# A nanobody against ImpM, swap by swap

The target is ImpM, a type VI secretion system protein from the Telluria group, possibly just one domain of it: MTGYFGKVSTLGDFVSRGLPDGLVAAWDGWLQQCIHASQLQLGDQWLDHYLTSPVWRFAISPGVLGPEGLGGVMMPSVDRVGRYFPLMIGAVGAPPLLDWFHKHGAWYDAIEDLARASLDAGFRLAQFDELPEPGVAVDVRVVLIDGMWRFALDEGVGERVVAAALQGHSLWWTEGSPRVGPSMLVCAGLPRGQRFAEMLNGS

The starting nanobody is: EVQLVESGGGLVQPGGSLRLSCAASGGTFPGYLMGWFRQAPGKEREFVAAIYMSRGSTAYADSVKGRFTISADNSKNTAYLQMNSLKPEDTAVYYCAKMLFDRVDDWGQGTLVTVSS

Modelled complex:
């Protein structure tokens, strides 16, 4: 189910719907840490870099934010009283991680457009009542044998090897911004808080 | 629908100054930025400066920090780019932009700035 968490410009507090409470708590905790670390690193330049930072599309493996996997968008945002915090729109799912990138582009386009619409002066939160769904994902099972992986040797083994190698990882990609070129990040777990400044400014 | 009207471009000698203006009409929303990008011949369009219209917060490309100042007059829905200590490499078509953080939603027509002796 597609849901959201973060700040929208027409409301004065955090908004949240449609995502597991534990996932939202983990996402919030991680992002608060990232914002804090990046503020220490960038000092007076933090807002400079945040104001022109990109929308990131992402895919997060199960086991990173809790038992669920998550795909979605993270957009720089602001609340009604001018406090900056990103808006996330995302859906719980556990396809092979690269399937988010390769097979769901139209869904990412749609939820990115919806996230950006939240900055409109006439935006109403009810516009998020019926978010598009990405579809059903199939999980790949891998047996670890004392540090060695075994795969059936058949058509598609390469994709299964890649899927196994990306377990516990997240993918983040963007079409770019004034400071960040088009790119994809591959991270064990989530981007570390100390690396979040690089997502704002491309350093 | 937003319309952006630029003015202030022209020919100036190295070390000189120019002030660009960009008036926006046709709509508003909280949190938008007004910005300037530039495109030199044969190069990609690059970010120059932006201002968060409702709060006055600013962002600058490293290549113009300390020389260019962006400002806003909210009563006229207008952003200004004061360009000082101009160099020949500042020669470009300058485009006003209405931005939602990373994305330009509307572009102006462009105004040519030529820095030459």
């Amino acid at each position: 189910m597609t849901g959201y968490f973060g700040k929208v410009s027409t409301l004065g507090d955090f908004v949240s719907r449609g995502l597991p409470d534990g996932l939202v708590a983990a996402w919030d905790g991680w992002l608060q840490q990232c914002i804090h670390a990046s503020q220490l690193q960038l000092g007076d330049q933090w807002l400079d870099h945040y104001l022109t930072s990109p929308v990131w599309r992402f895919a997060i493996s199960p086991g990173v934010l809790g038992p669920e996997g998550l795909g979605g968008v993270m957009m720089p945002s602001v609340d009604r009283v001018g406090r900056y915090f990103p808006l996330m729109i995302g859906a719980v799912g556990a396809p092979p991680l690269l399937d988010w990138f390769h097979k769901h582009g139209a869904w990412y386009d749609a939820i990115e457009d919806l996230a950006r619409a939240s900055l409109d002066a006439g935006f109403r939160l009810a516009q998020f009542d019926e978010l598009p769904e990405p579809g059903v994902a199939v999980d790949v099972r891998v047996v670890l044998i004392d540090g060695m992986w075994r795969f059936a040797l058949d058509e598609g083994v390469g994709e299964r090897v890649v899927a196994a190698a990306l377990q516990g990882h997240s993918l983040w990609w963007t079409e770019g911004s004034p400071r960040v070129g088009p790119s994809m990040l591959v991270c064990a777990g989530l981007p570390r808080g100390q690396r979040f400044a690089e997502m704002l400014n491309g350093s | 629908e937003v319309q952006l009207v630029e003015s202030g471009g022209g020919l100036v000698q190295p070390g000189g100054s120019l002030r660009l203006s960009c008036a926006a009409s046709g709509g508003t929303f909280p949190g938008y930025l007004m910005g300037w990008f530039r495109q030199a011949p044969g190069k990609e369009r690059e970010f120059v400066a932006a201002i968060y219209m409702s709060r006055g917060s600013t962002a600058y490309a490293d290549s113009v920090k300390g020389r260019f100042t962006i400002s806003a007059d909210n009563s006229k829905n207008t952003a200004y780019l004061q360009m000082n200590s101009l160099k020949p490499e500042d020669t470009a078509v300058y485009y006003c932009a209405k931005m939602l953080f990373d994305r330009v939603d509307d572009w102006g027509q462009g105004t040519l700035v030529t820095v030459s002796s």

The site combines target helix residues, including L51, R116 and L119, with loops around P54, P76–Y84, A121 and P178. The binder meets it with its three CDR loops and part of its framework. Numbering is sequential along each chain, with no antibody scheme.

Every structure and verdict here comes from computation, and no affinity has been measured. Each mutant carries two binder swaps and is compared with the reference, the best design so far, so individual swaps are hard to credit or blame.

## CDR1 and CDR3 near target L119

F29D with F101T is predicted to be damaging. In CDR1, F29 only grazes target L119 and A121, whereas F101 in CDR3 nestles among target Y50, L51, P76, S77 and L119. The mutant cannot be placed reliably on the target, perhaps because small, polar threonine cannot fill that largely nonpolar pocket.

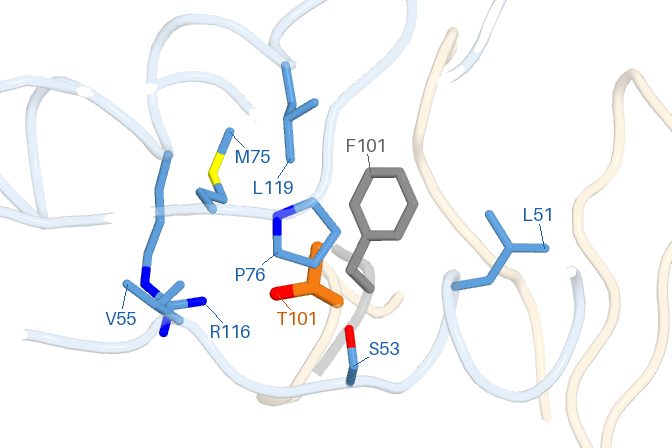
F101T near target L51, P76 and L119, with the old side chain gray, the new one orange and target residues blue. Throughout, dashed lines are the polar contacts of just the one model drawn; the text goes by what most predictions agree on, which may be fewer bonds.

P30F with R103F scores far below the reference. CDR1's P30 rests against target A121, and CDR3's R103 lies along target R116 despite their shared positive charge. No dependable binding mode emerges. Removing a repulsion is evidently not enough here, and the rings may be too bulky.

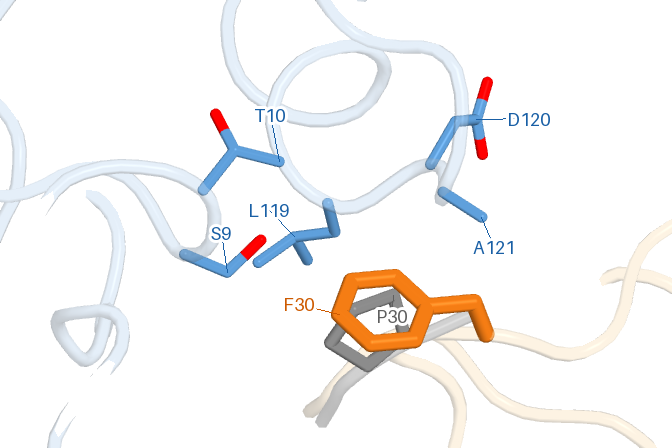
P30F beside target S9, L119, D120 and A121.

For P30L with L100I, the predicted effect is negative. The first swap replaces the proline against target A121, and the second alters a CDR3 leucine that just brushes target R116 and L119. Docking becomes uncertain. Both swaps stay hydrophobic, so shape or the loss of proline's rigidity may matter.

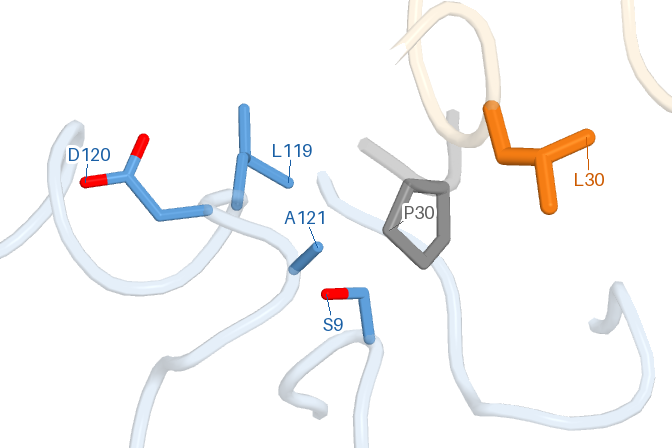
P30L near target L119, D120 and A121, with the mutant laid onto the reference pose.

Pairing L100N with F101T is predicted to be very damaging. Adjacent hydrophobic CDR3 residues turn polar, one beside target R116 and one in the pocket by target L51, and the model finds no convincing placement. The loop probably loses nonpolar surface it needs.

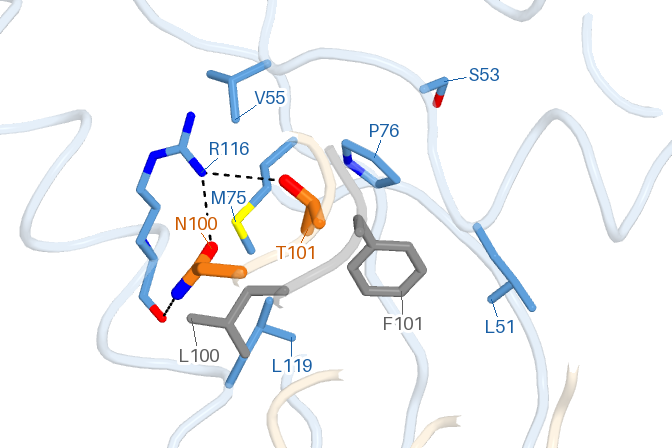
F101T and L100N near target L51, P76, R116 and L119.

F29Y with D102I has a strongly negative predicted effect. F29 makes little contact, but CDR3's D102 forms a salt bridge with target R116 and hydrogen-bonds to the target V55 backbone. Isoleucine's side chain can do neither, which may explain why the complex becomes uncertain.

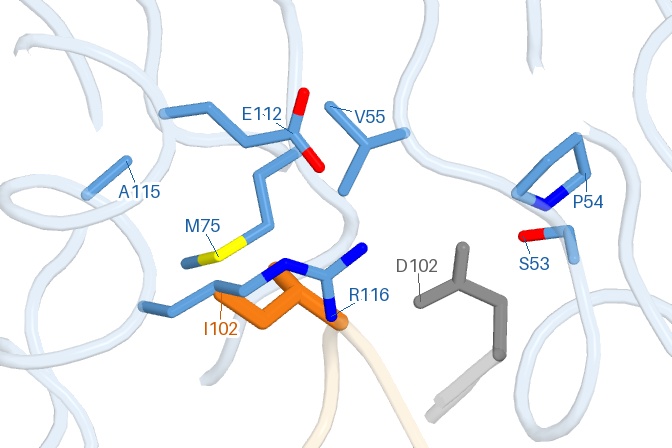
D102I near target P54, V55 and R116, with the mutant laid onto the reference pose.

## CDR2 and the target's V78–Y84 loop

R55H with L100Y scores far above the reference. In CDR2, R55 touches only target G82, while H55 contacts target V81 as well and hydrogen-bonds to the target D79 backbone. In CDR3, Y100 settles against target R116 and L119, which leucine hardly reached. A compact polar ring seems to suit the loop, and a broad aromatic face the helix. Although binder D102 loses its backbone hydrogen bond and comes near the like-charged target E112, this mutant becomes the reference.

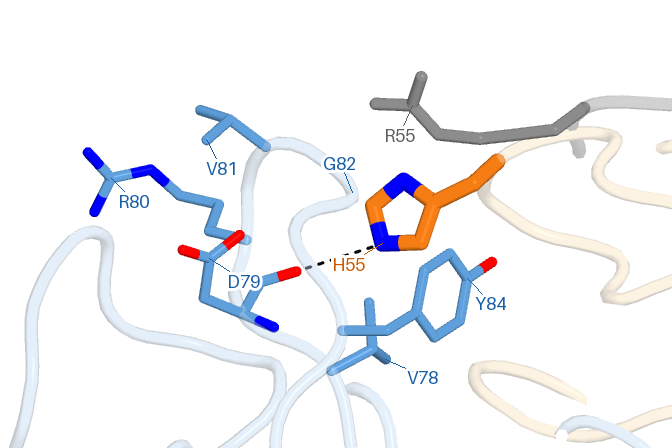
R55H beside target D79, V81 and G82.

Y32K with Y52L is predicted to be advantageous. CDR1's Y32 has no lasting target contact, whereas K32 forms a salt bridge with target D120. In CDR2, L52 keeps the tyrosine's contact with target V78 and adds target Y84, a sensible setting for a hydrophobic side chain. Binder H55 also gains a hydrogen bond to the target R80 backbone, and binder Y100 now touches target D120. Both swaps carry forward into the new reference.

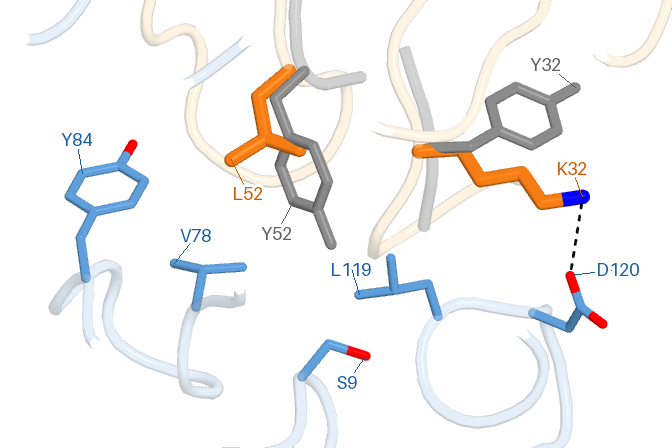
Y52L and Y32K near target V78, Y84 and D120.

## CDR3 between target L51 and R116

The mutant carrying D102Y and R103Y falls far below the reference. Both original side chains meet target R116, D102 through its salt bridge and R103 by lying alongside. With tyrosines there, no reliable complex is predicted. Lost charge pairing and added bulk are both plausible causes.

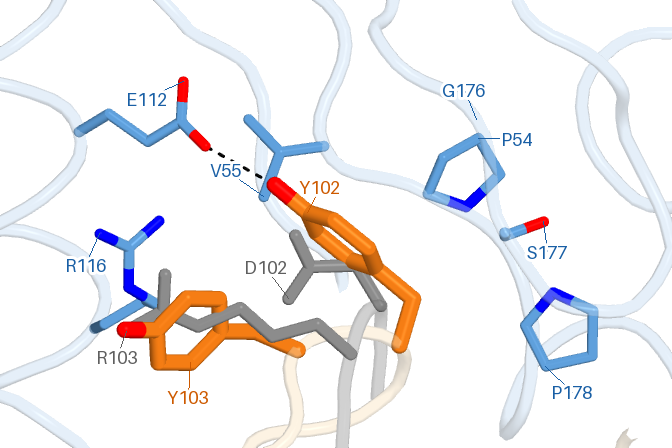
D102Y and R103Y near target P54, V55, E112 and R116.

F101Y with D102T is predicted to be highly damaging. Y101 stays near target P76 and L119 and hydrogen-bonds to the backbones of target L51 and S53, but loses contact with target Y50 and S77. T102 gives up the salt bridge to target R116 and instead touches target T52, S177 and P178. The new hydrogen bonds apparently do not make up for the lost charge pair and altered packing.

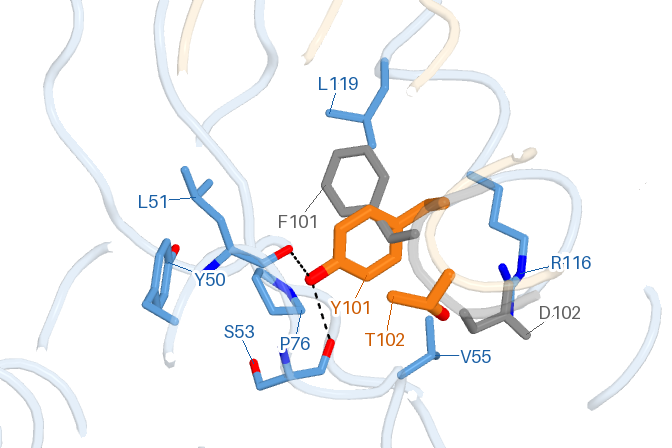
F101Y and D102T near target L51, S53 and R116, with the reference binder laid onto the new pose.

## CDR2 and its partners across the site

For H55R with Y100F, the predicted effect is sharply negative. Restoring arginine removes the histidine that hydrogen-bonds to the backbones of target D79 and R80. Phenylalanine keeps the ring at 100 but lacks the hydroxyl, and in this reference Y100 hydrogen-bonds to target D120. The binder's placement becomes doubtful, and either loss could be responsible.

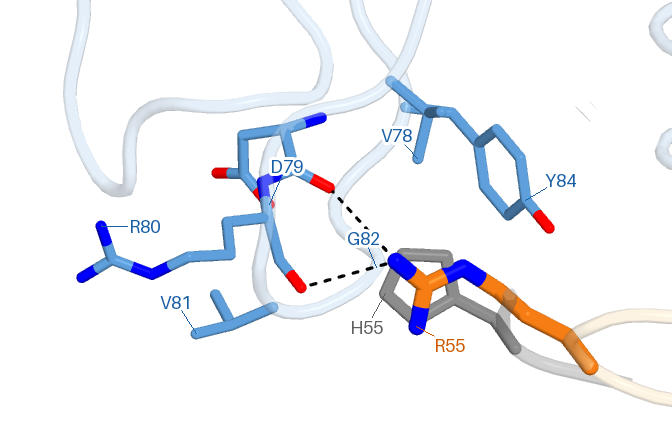
H55R beside target D79, R80, V81 and G82.

S57G with F101I scores well below the reference, by a large margin. CDR2's S57 hydrogen-bonds to target Y84, while glycine only skims that surface. I101 retains just target P76 from the phenylalanine's pocket, and binder Y100 loses its packing against target D120. Hydrophobicity alone seems insufficient at 101, where a flat ring reaches farther than a branched chain.

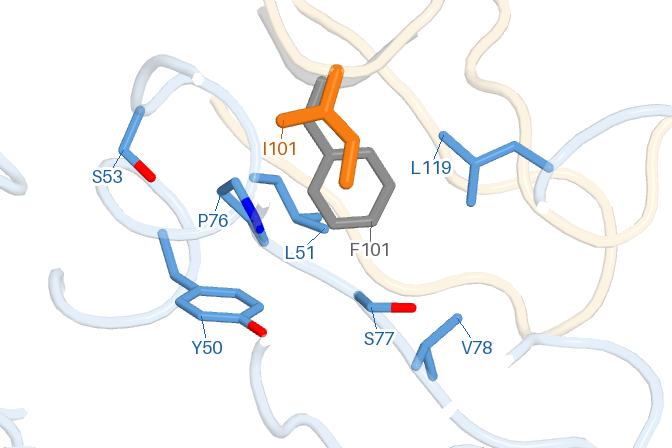
F101I among target Y50, L51, P76, S77 and L119.

Combining K32Y and S57I is predicted to be severely damaging. The restored tyrosine hardly meets target D120, so that salt bridge is gone. I57 leans on target L47, L51 and Y84 but cannot make serine's hydrogen bond. Binder L52 also loses target V78, and binder H55 its packing against target R80 and V81, suggesting that the larger residue nudges CDR2 out of place.

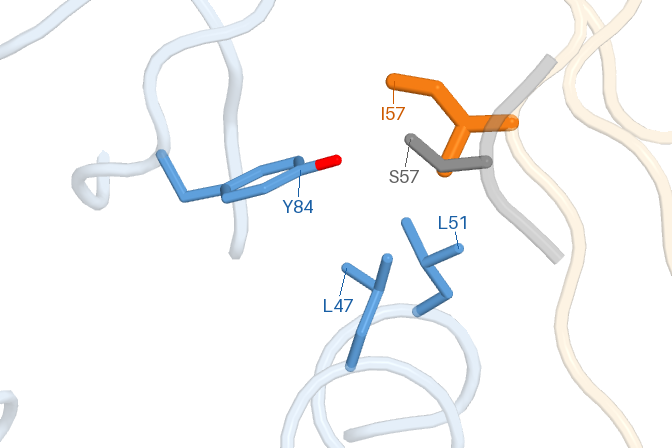
S57I beside target L47, L51 and Y84.

H55Y with R103G has a large negative predicted effect. H55 fits closely against target D79–G82, and R103 flanks target R116. The mutant has no trustworthy docked structure. Tyrosine may be too long for histidine's niche, while glycine removes a side-chain contact and may loosen CDR3.

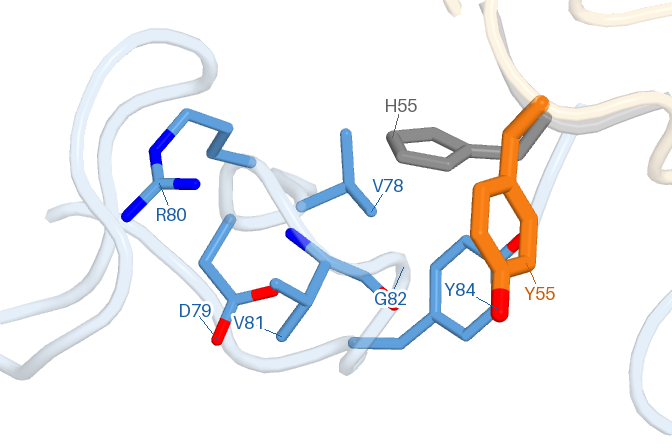
H55Y near target D79–G82, with the mutant laid onto the reference pose.

L52F with D102E lands far below the reference. L52 sits against target V78 and Y84, and D102 pairs with target R116. Although both swaps preserve chemical character, the binding mode becomes unclear. Both also add size, so the fit may be tight at either position.

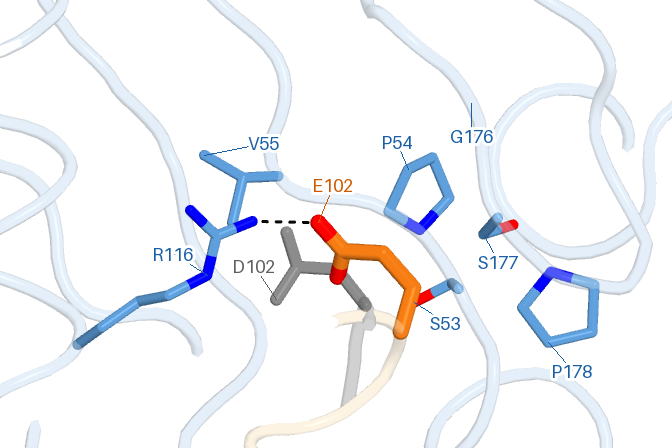
D102E near target P54, V55 and R116.

T28H with A59K is predicted to do heavy damage. CDR1's T28 scarcely touches target A121, while CDR2's A59 lies against target D48 and L51. Lysine could in principle pair with that aspartate, yet no credible placement results. There may be little room beyond alanine's methyl group.

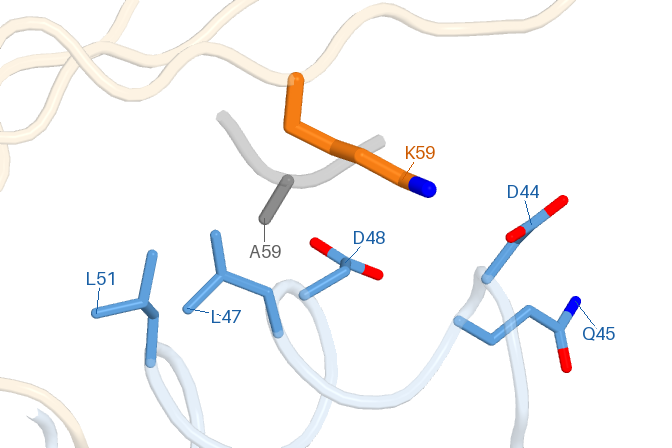
A59K beside target L47, D48 and L51.

## CDR1 and its partners, from target L51 to A121

For L33Y with F101L, the predicted effect is strongly negative. CDR1's L33 has only a glancing contact with target L51, which also lines the pocket of binder F101. The model cannot settle on a complex. Leucine may underfill that pocket, though tyrosine could also crowd the neighboring loops.

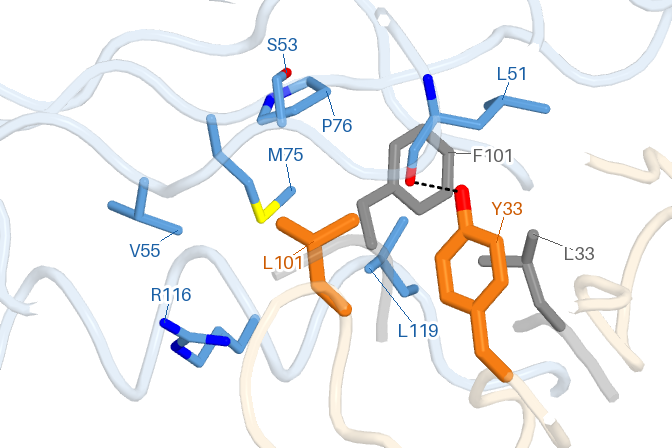
F101L and L33Y near target L51, P76 and L119.

L33F with L52P also scores far below the reference. A ring replaces the leucine at the edge of target L51, and proline replaces the one against target V78 and Y84. The predicted arrangement is unreliable. Proline could distort CDR2, and position 33 may not accept an aromatic.

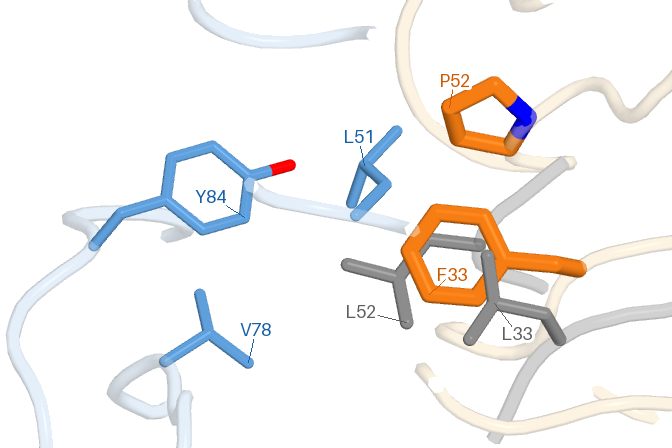
L52P and L33F near target L51, V78 and Y84.

F29D with R103K has a positive predicted effect. F29 has no persistent contact in the reference, whereas D29 hydrogen-bonds to the target A121 backbone, despite the nearby negative charge of target D120. K103 lies along target R116 much as arginine did. Binder Y60 gains a backbone hydrogen bond to target R179, while binder H55 loses hold of target R80. This mutant becomes the reference. F29D was unfavorable earlier alongside F101T, which points toward the threonine as the problem then, although the background has changed too.

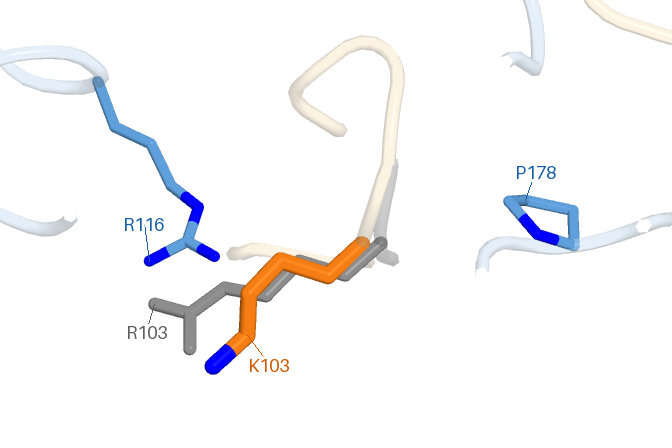
R103K near target R116 and P178.

## What the target asks of a binder

The best design overall carries F29D, Y32K, Y52L, R55H, L100Y and R103K. It scores far above the start, and its interface is predicted with confidence.

Its sequence is: EVQLVESGGGLVQPGGSLRLSCAASGGTDPGKLMGWFRQAPGKEREFVAAILMSHGSTAYADSVKGRFTISADNSKNTAYLQMNSLKPEDTAVYYCAKMYFDKVDDWGQGTLVTVSS

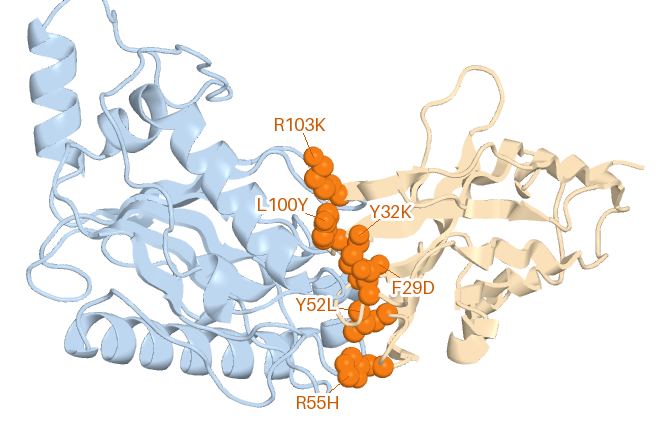
The whole final complex, with the target pale blue, the binder pale orange and side chains that differ from the start as orange spheres.

The predictions favor a CDR3 with phenylalanine at 101 in the pocket formed by target Y50, L51, P76 and L119, and aspartate at 102 paired with target R116. Every mutant altering either scores below its reference, though always with a second swap present. Beside them, the predictions favor tyrosine at 100, covering target R116 and L119 and hydrogen-bonding to target D120, and a long, positive side chain at 103.

In CDR2, they favor leucine at 52 against target Y84, histidine at 55 against target V81 and G82, a small hydrogen-bonding serine at 57, and alanine at 59. In CDR1, they favor lysine at 32 opposite target D120 and proline at 30 against target A121, and they accommodate aspartate at 29. Framework F37 and F47, never varied, cover target P178.

The predictions argue against aromatics at 33 and 103, extra bulk at 30, 57 and 59, and assuming that a conservative swap is safe at 101 or 102. Nearby like charges need not all be removed, since the best design keeps several.